Mutations in an antibody Fv modelled against the activator of 2-hydroxyglutaryl-CoA dehydratase

The starting design is an antibody Fv that sits across a helix and the neighbouring strands of a bacterial protein, the activator of 2-hydroxyglutaryl-CoA dehydratase. All structures and effects described come from structure prediction, not measurement, and may not reflect real binding.

Target sequence: MHQFLVGLDIGSTTVKAIVVDAATDKTIWQDYQRHETRQPEKVLEFLRRMEADAGIAAGNTRIFVTGSGGGTIAEMIGAKFVQEVHAVPRRREAPS

Starting design: VH: EVQLVESGGGLVQPKGSLKLSCAASGFTFSNYWMNWVRQAPGKGLEWVARIKGKANNYVTYYADSVKDRFTISRDDSQSMLYLQMNNLKTEDTAMYYCVRNAIPYWGQGTSVTVSS VL: DIQMTQSPASLSASVGETVTITCRASGNIYRSLAWFQQKQGKSPQLLVYNANNLADGVPSRFSGSGSGTQYSLKINSLQPEDFGSYYCQHNDPESLTFGGGTKLEIK

Computed backbone of the complex, before any changes:
């Protein structure tokens, strides 16, 4: 059962990340940084920090990735962390 | 709404034992890593021990200064964190804090004095 | 193991002044750094996490900055309630590491 939800948004210049406690809908960790065209390395750095700072793990976390190359990065995360990861298409409008 | 309440401190002789407790409420305890942090009188903060959550198989870590003497444990069904302290030394005298990882919350602490 | 060197150890300042407290890490900590405030007789409270994110309820006169091995906490326009001790903290999966602390006194 997943207790933490992680959103990773890979934009043209930055990686943004958020960790939400699913039971309370509260954000318990967030950050963003320029990736300097090293998106995979920056994502792995963020995941390591989330592990230390928020306690995420494969058994308690569901990860969603949006933005450029999200599918490839989702595969990398899944392989590296043995984790179910979902790449989510980004839309220009926010209908939801 | 997150609350952490430590108890079990007191005066104890060197080489003695003491067990600290921390009652947690206001969050899903089993999902969060927990720490003990101590502060000797007039001194800074010193990390003592960590226990990870259910998803991490409750793995524990200790500062070198307390390794093999202290044991951190938890009871998720009662939302309790524990610190068993054995073979106590005068340098273990401190206020002991229960601290949640993630967005950290601190209890008010329980005082331990190790003196002859 | 990462060591945190915090400076200054003590600092005297007047209400209305701006002060800066620094932490230096022995290696890159990738902005995994928090700042805590501890008032006399109280437990520490979170001010900043991830180097520059203010915790809920923390006044905007507090700000954090830094990257790599160098980090700072800045307090603009000091208020009477800001005096006390400040600690930086680095969080690894296996341990926590605190700076030595800075005692901020009114003068």
């Amino acid at each position: 059962m997943h207790q933490f939800l992680v959103g990773l948004d890979i934009g043209s210049t930055t990686v943004k990340a958020i960790v939400v406690d699913a039971a309370t809908d509260k954000t318990i960790w967030q950050d963003y940084q320029r990736h300097e065209t090293r998106q995979p390395e920056k994502v792995l750095e963020f995941l390591r920090r989330m592990e230390a700072d928020a306690g995420i793990a494969a058994g308690n976390t569901r990860i969603f990735v949006t933005g450029s190359g999200g599918g490839t990065i989702a595969e990398m995360i899944g392989a590296k962390f043995v984790q179910e990861v979902h790449a989510v298409p980004r839309r220009r409008e926010a209908p939801s | 709404e997150v609350q952490l309440v430590e108890s079990g401190g007191g005066l104890v002789q060197p080489k003695g034992s003491l067990k600290l407790s921390c009652a947690a409420s206001g969050f899903t305890f089993s999902n969060y890593w927990m720490n003990w942090v101590r502060q000797a009188p007039g001194k800074g903060l010193e990390w003592v021990a960590r226990i990870k959550g259910k998803a991490n198989n409750y793995v524990t870590y200790y500062a070198d200064s307390v390794k093999d003497r202290f044991t951190i444990s938890r009871d998720d069904s009662q939302s309790m964190l524990y610190l068993q302290m054995n073979n106590l030394k005068t340098e273990d005298t401190a206020m002991y804090y229960c601290v949640r990882n993630a967005i950290p919350y601190w209890g008010q602490g329980t005082s331990v004095t190790v003196s002859s | 193991d990462i060591q945190m060197t915090q400076s200054p150890a003590s600092l005297s300042a007047s209400v209305g002044e701006t002060v800066t407290i620094t932490c230096r890490a022995s290696g890159n900590i990738y902005r995994s750094l928090a700042w805590f405030q501890q008032k006399q007789g109280k437990s520490p409270q979170l001010l900043v996490y991830n180097a520059n994110n203010l915790a809920d309820g923390v006044p905007s006169r507090f700000s954090g900055s830094g990257s790599g091995t160098q980090y700072s906490l800045k307090i603009n326009s000091l208020q009477p309630e800001d005096f006390g001790s400040y600690y930086c903290q680095h969080n690894d999966p296996e341990s926590l590491t605190f700076g030595g602390g800075t005692k901020l006194e009114i003068k």

Binder residues carry the prefix H: (heavy chain) or L: (light chain) and are numbered sequentially along each chain; target residues have no prefix. CDR-H1 reaches Q3, F4 and D21, CDR-H3 meets I28 and the helix end at A52–A54, and the light chain spans strand residues W29–D31 and the helix from E45 to D53. Each candidate is made from, and compared with, the incumbent, the best design up to that point.

(1) H:N31A shortens a CDR-H1 asparagine that hydrogen-bonds to Q3 and rests against Q3 and F4. Introduced into this binder, it is a predicted improvement for binding and is carried forward. Alanine still touches both residues, while H:T28 gains contact with Q3 and L:S32 bonds to D53. The lost hydrogen bond appears dispensable, perhaps because a small side chain lets the loop settle closer.

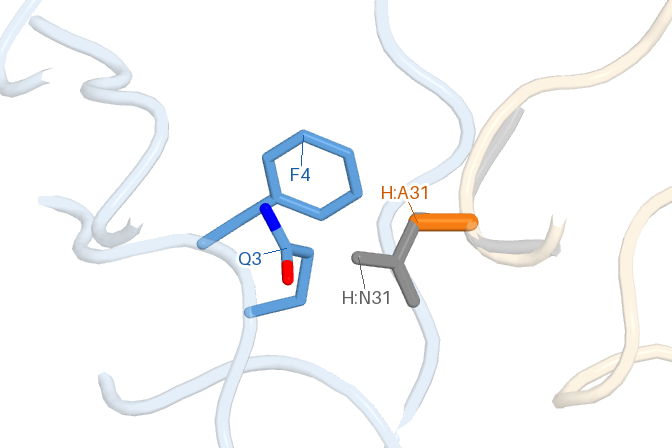
H:N31A beside Q3 and F4, with the old side chain gray, the new one orange and target residues blue. Only one of the repeated predictions is pictured each time, with dashes for its possible hydrogen bonds; only those that persist from model to model count as bonds in the text.

(2) L:Y30R replaces a CDR-L1 tyrosine that lies against E45 and bonds through its backbone to R49. For this variant, the predicted affinity declines. The model cannot place it reliably, so its contacts are unknown. Arginine could pair with E45, but losing the ring and bringing positive charge near R49 may cost more.

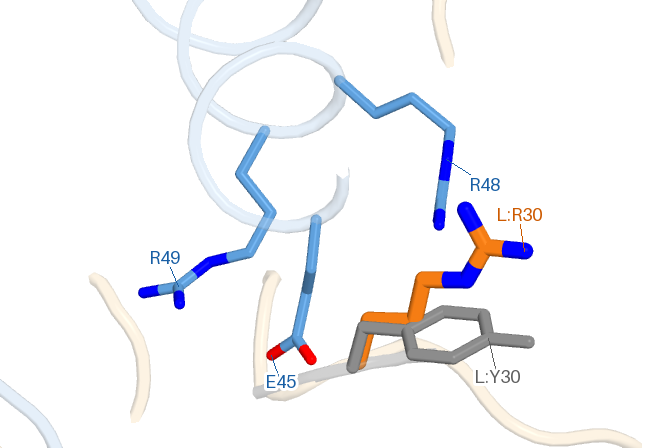
L:Y30R overlaid on the incumbent's pose, near E45, R48 and R49.

(3) L:R31Y removes a CDR-L1 arginine that forms a salt bridge with D31 but lies near the like-charged R49. The model indicates impaired binding to the target. Tyrosine leans on Q33, and the bond from L:S32 to D53 disappears. The salt bridge probably outweighs any repulsion from R49.

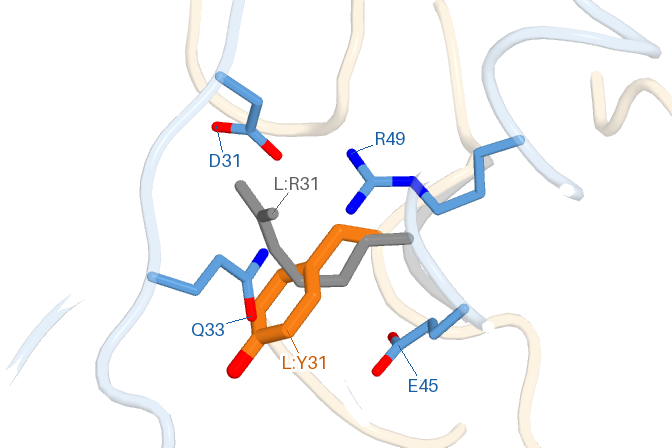
L:R31Y with D31, Q33, E45 and R49.

(4) L:D92S changes a CDR-L3 aspartate that only grazes A52. Introduced into the binder, it gives a predicted affinity that is conserved, and the incumbent stays. Serine is equally peripheral, so the charge here seems to matter little.

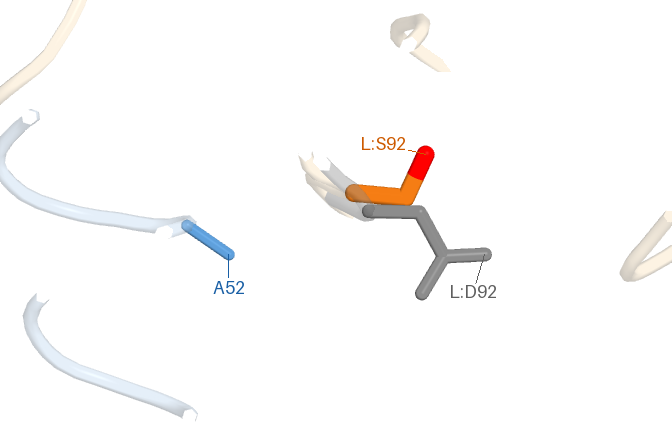
L:D92S next to A52.

(5) H:N101D alters a CDR-H3 asparagine that hydrogen-bonds to the backbone of A52. This mutation is a large predicted setback for binding. No dependable pose emerges. Helix ends of this kind expose backbone carbonyls, to which asparagine can donate a hydrogen bond; aspartate cannot, and its charge may also repel D53.

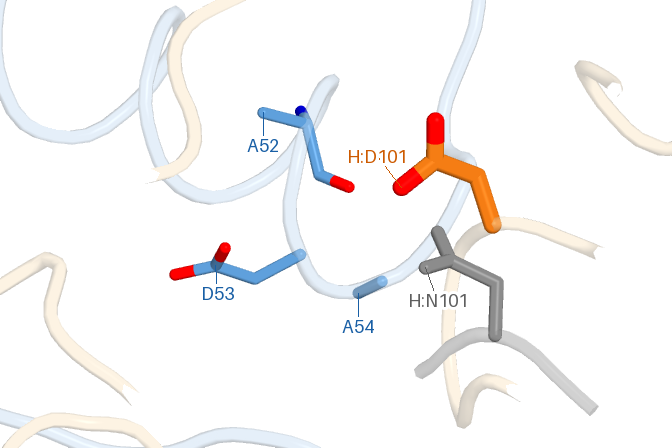
H:N101D with A52, D53 and A54.

(6) H:W33H exchanges a CDR-H1 tryptophan lying over A52 and G55 for a smaller ring. The computed affinity improves, and this candidate becomes the incumbent. Histidine keeps the G55 contact and bonds to the E51 backbone, a polar match that plausibly suits the helix end better than bulk. Elsewhere H:Y32 reaches I28 and framework residue L:Y49 engages Q30, although L:S32 releases D53.

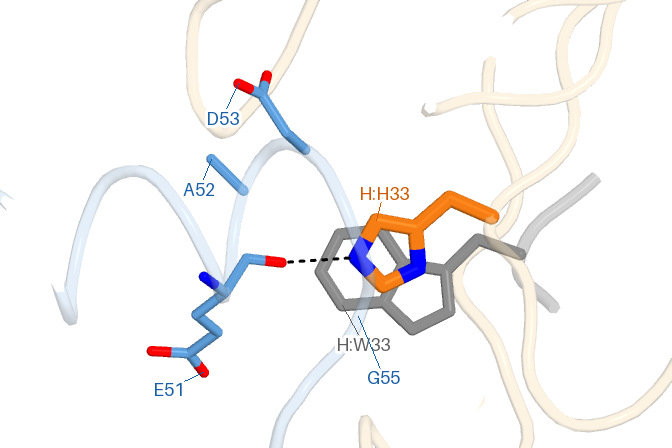
H:W33H among E51, A52, D53 and G55.

(7) L:R31Y is tried again in the new incumbent, where the arginine pairs with D31 and also touches Q33. The model output is again impaired binding. Tyrosine retains only the Q33 contact, and L:Y49 loses W29 and Q30. A new salt bridge between L:D56 and K26 does not appear to compensate, which reinforces the case for a positive charge facing D31.

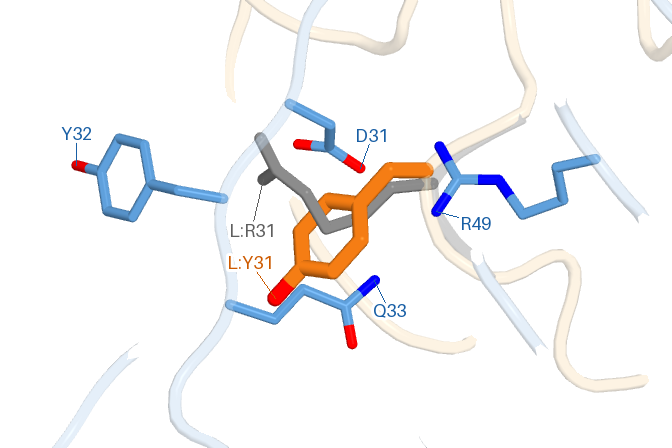
L:R31Y with D31, Y32, Q33 and R49.

(8) H:N101T puts a short, branched residue in place of the asparagine bonded to the A52 backbone. It gives a predicted affinity that is severely compromised. Threonine touches D53 but misses that bond, and L:Y49 loses its bond to Q30. Since this neutral replacement fares badly too, the position probably needs the amide's reach and donor group.

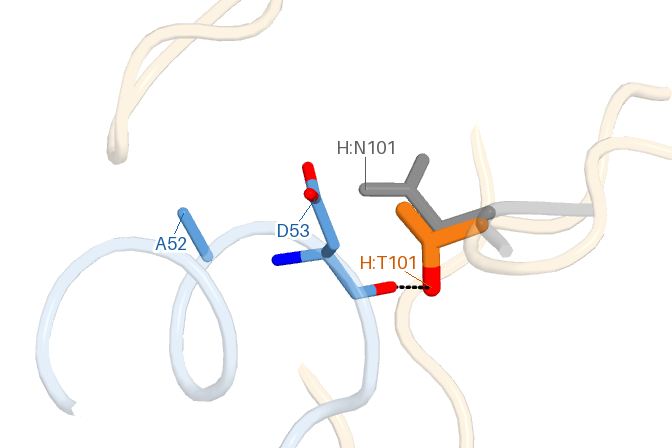
H:N101T beside A52 and D53.

(9) H:A31M lengthens the alanine that contacts Q3 and F4. In this binder, it is an expected setback for binding. Methionine keeps those contacts and, along with H:T28, reaches the target's histidine H2, while L:N53 no longer rests on Q30. Alanine outperforms both larger residues tried, suggesting that compactness matters more here than added contact.

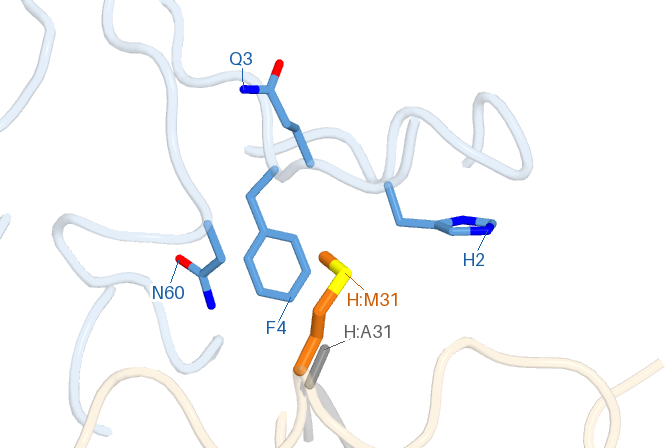
H:A31M with target residues H2, Q3, F4 and N60.

(10) L:N52V changes a CDR-L2 asparagine with no persistent target contact. For this variant, the modelled affinity holds steady, and the incumbent is retained. Valine also stays clear of the target, which likely explains the indifference.

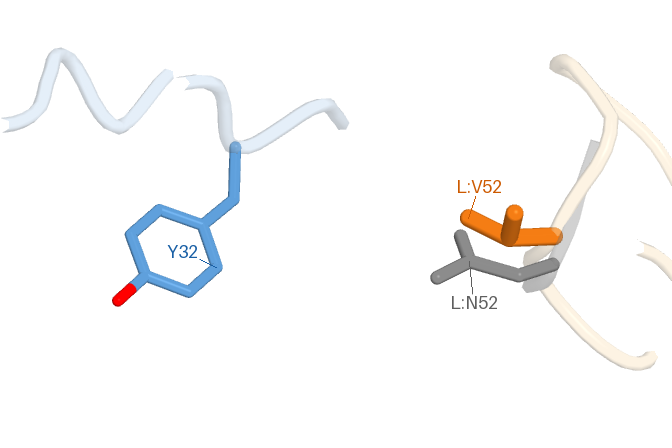
L:N52V and target residue Y32.

(11) H:H33A removes the ring that bonds to the E51 backbone and touches G55. The model indicates greatly impaired binding. Alanine makes no lasting contact, and both L:Y49 and L:N53 loosen their hold on Q30. The earlier gain from histidine therefore seems to require its reach and polarity, beyond simply being smaller than tryptophan.

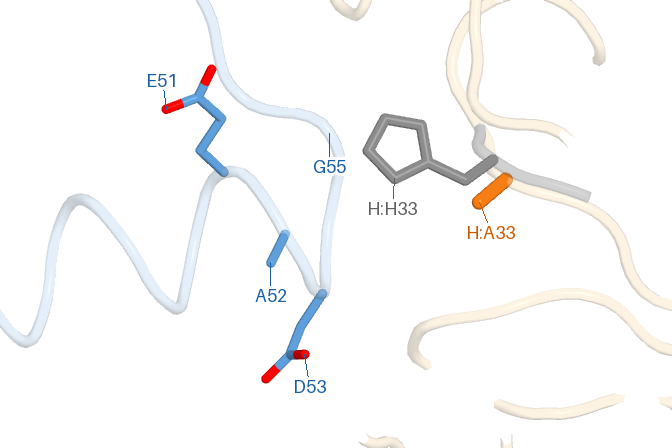
H:H33A among E51, A52, D53 and G55.

(12) H:Y32N replaces a CDR-H1 tyrosine that lies against F4 and I28 and hydrogen-bonds to D21. The resulting predicted affinity is heavily compromised. Asparagine fails to engage the target; H:T28 picks up a bond to D21, but H:A31 loses Q3 and H:A55 loses N60. The ring probably anchors the loop on this hydrophobic patch.

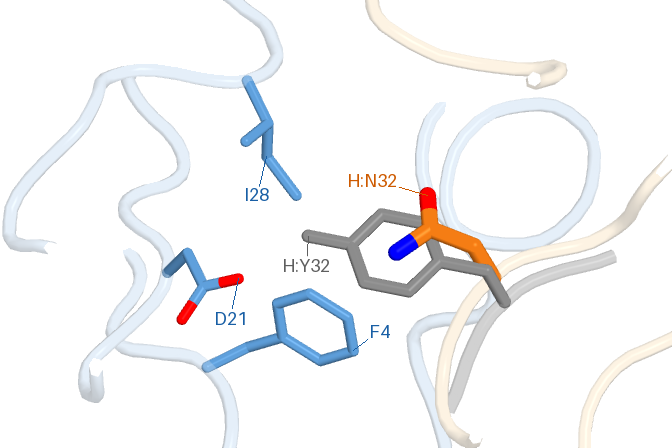
H:Y32N with F4, D21 and I28.

(13) H:I103Y enlarges a CDR-H3 isoleucine in contact with I28. Introduced into this binder, it is a predicted improvement and is adopted. Tyrosine covers both I28 and K26, likely benefiting from a broad ring laid along the strand. The H:A102 backbone gains a bond to D53, while L:N91 gives one up.

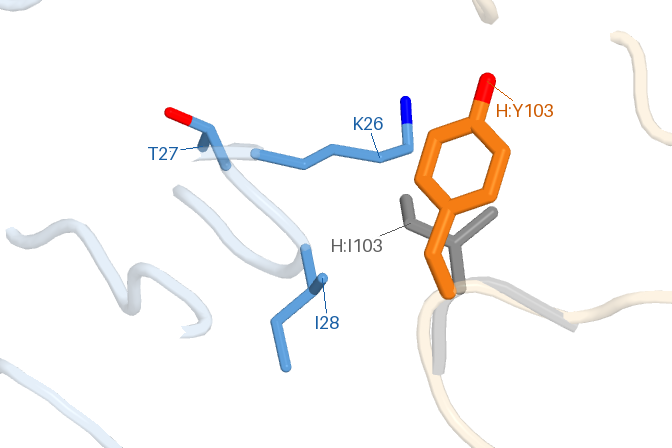
H:I103Y beside K26, T27 and I28.

(14) L:N53L replaces a CDR-L2 asparagine that touches Q30 and bonds to its backbone. The computed affinity declines. Leucine preserves the touch but cannot make the bond, and the strand edge presumably prefers a polar partner. L:Y49 also loses W29, and the D53 bond passes back from H:A102 to L:N91.

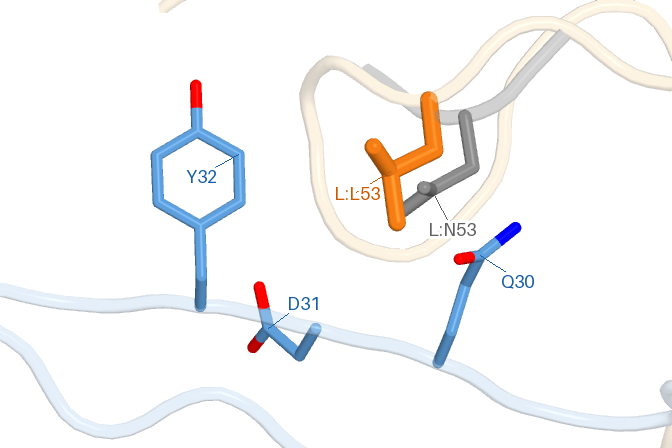
L:N53L with Q30, D31 and Y32.

(15) L:S32Y enlarges a CDR-L1 serine that hydrogen-bonds to R49. The model points to impaired binding. Tyrosine lies against R49 instead, while L:Y30 loses E45 and R49 and bonds through its backbone to Q33. L:N91 gains bonds to R49 and D53, and H:A102 loses one to D53. The rearrangement suggests that the ring crowds a tight site.

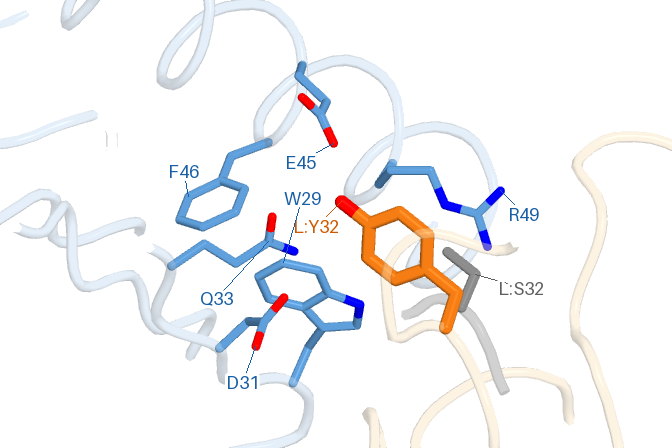
L:S32Y surrounded by W29, D31, Q33, E45, F46 and R49.

(16) H:Y105W changes a CDR-H3 tyrosine that just brushes K26. It gives an expected affinity that is conserved, so it is not kept. Tryptophan finds no stable contact, and a new bond from L:N53 to Q30 brings no evident gain. The position appears marginal to the interface.

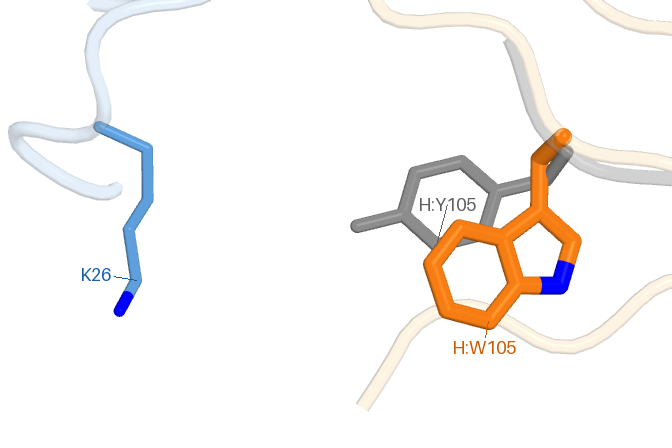
H:Y105W near K26.

(17) L:N50Q extends a CDR-L2 asparagine that touches W29 and bonds to R49 and the Q30 backbone. This mutation is a predicted setback for binding. Glutamine keeps W29 and R49 but trades the Q30 bond for one to D53, and L:Y49 no longer lies against Q30. The extra methylene probably carries the amide past the strand edge.

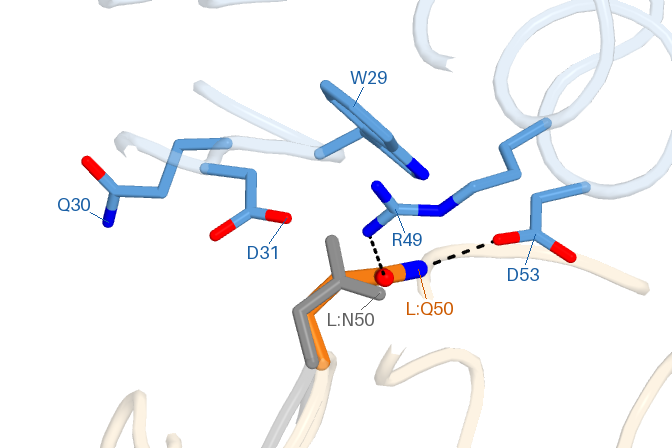
L:N50Q with W29, Q30, D31, R49 and D53.

The best design overall is candidate 13, which combines H:N31A, H:W33H and H:I103Y. It is predicted to bind far better than the starting design, with a confidently modelled interface.

Final design: VH: EVQLVESGGGLVQPKGSLKLSCAASGFTFSAYHMNWVRQAPGKGLEWVARIKGKANNYVTYYADSVKDRFTISRDDSQSMLYLQMNNLKTEDTAMYYCVRNAYPYWGQGTSVTVSS VL: DIQMTQSPASLSASVGETVTITCRASGNIYRSLAWFQQKQGKSPQLLVYNANNLADGVPSRFSGSGSGTQYSLKINSLQPEDFGSYYCQHNDPESLTFGGGTKLEIK

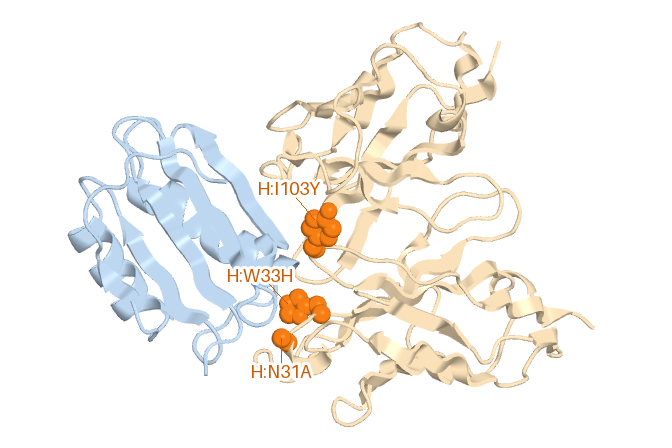
The final complex, with the target pale blue, the binder pale orange and side chains that differ from the start as orange spheres.

Against this target, the predictions favor precisely sized polar groups facing exposed backbone: histidine at H:33 and asparagine at H:101 for the helix end at E51–A52, and asparagines at L:50 and L:53 for the strand at Q30. They favor tyrosines at H:32 and H:103 to cover F4, I28 and K26, and another at L:30 against E45. D31 is best met by arginine at L:31, while H:31 and L:32 suit small residues. The substitutions tried at peripheral L:52, L:92 and H:105 make little predicted difference. The changes to avoid most are replacing the H:101 amide and stripping the rings from H:32 or H:33, followed by adding bulk at H:31 or L:32 and giving up the salt bridge to D31 or the bonds to the Q30 backbone.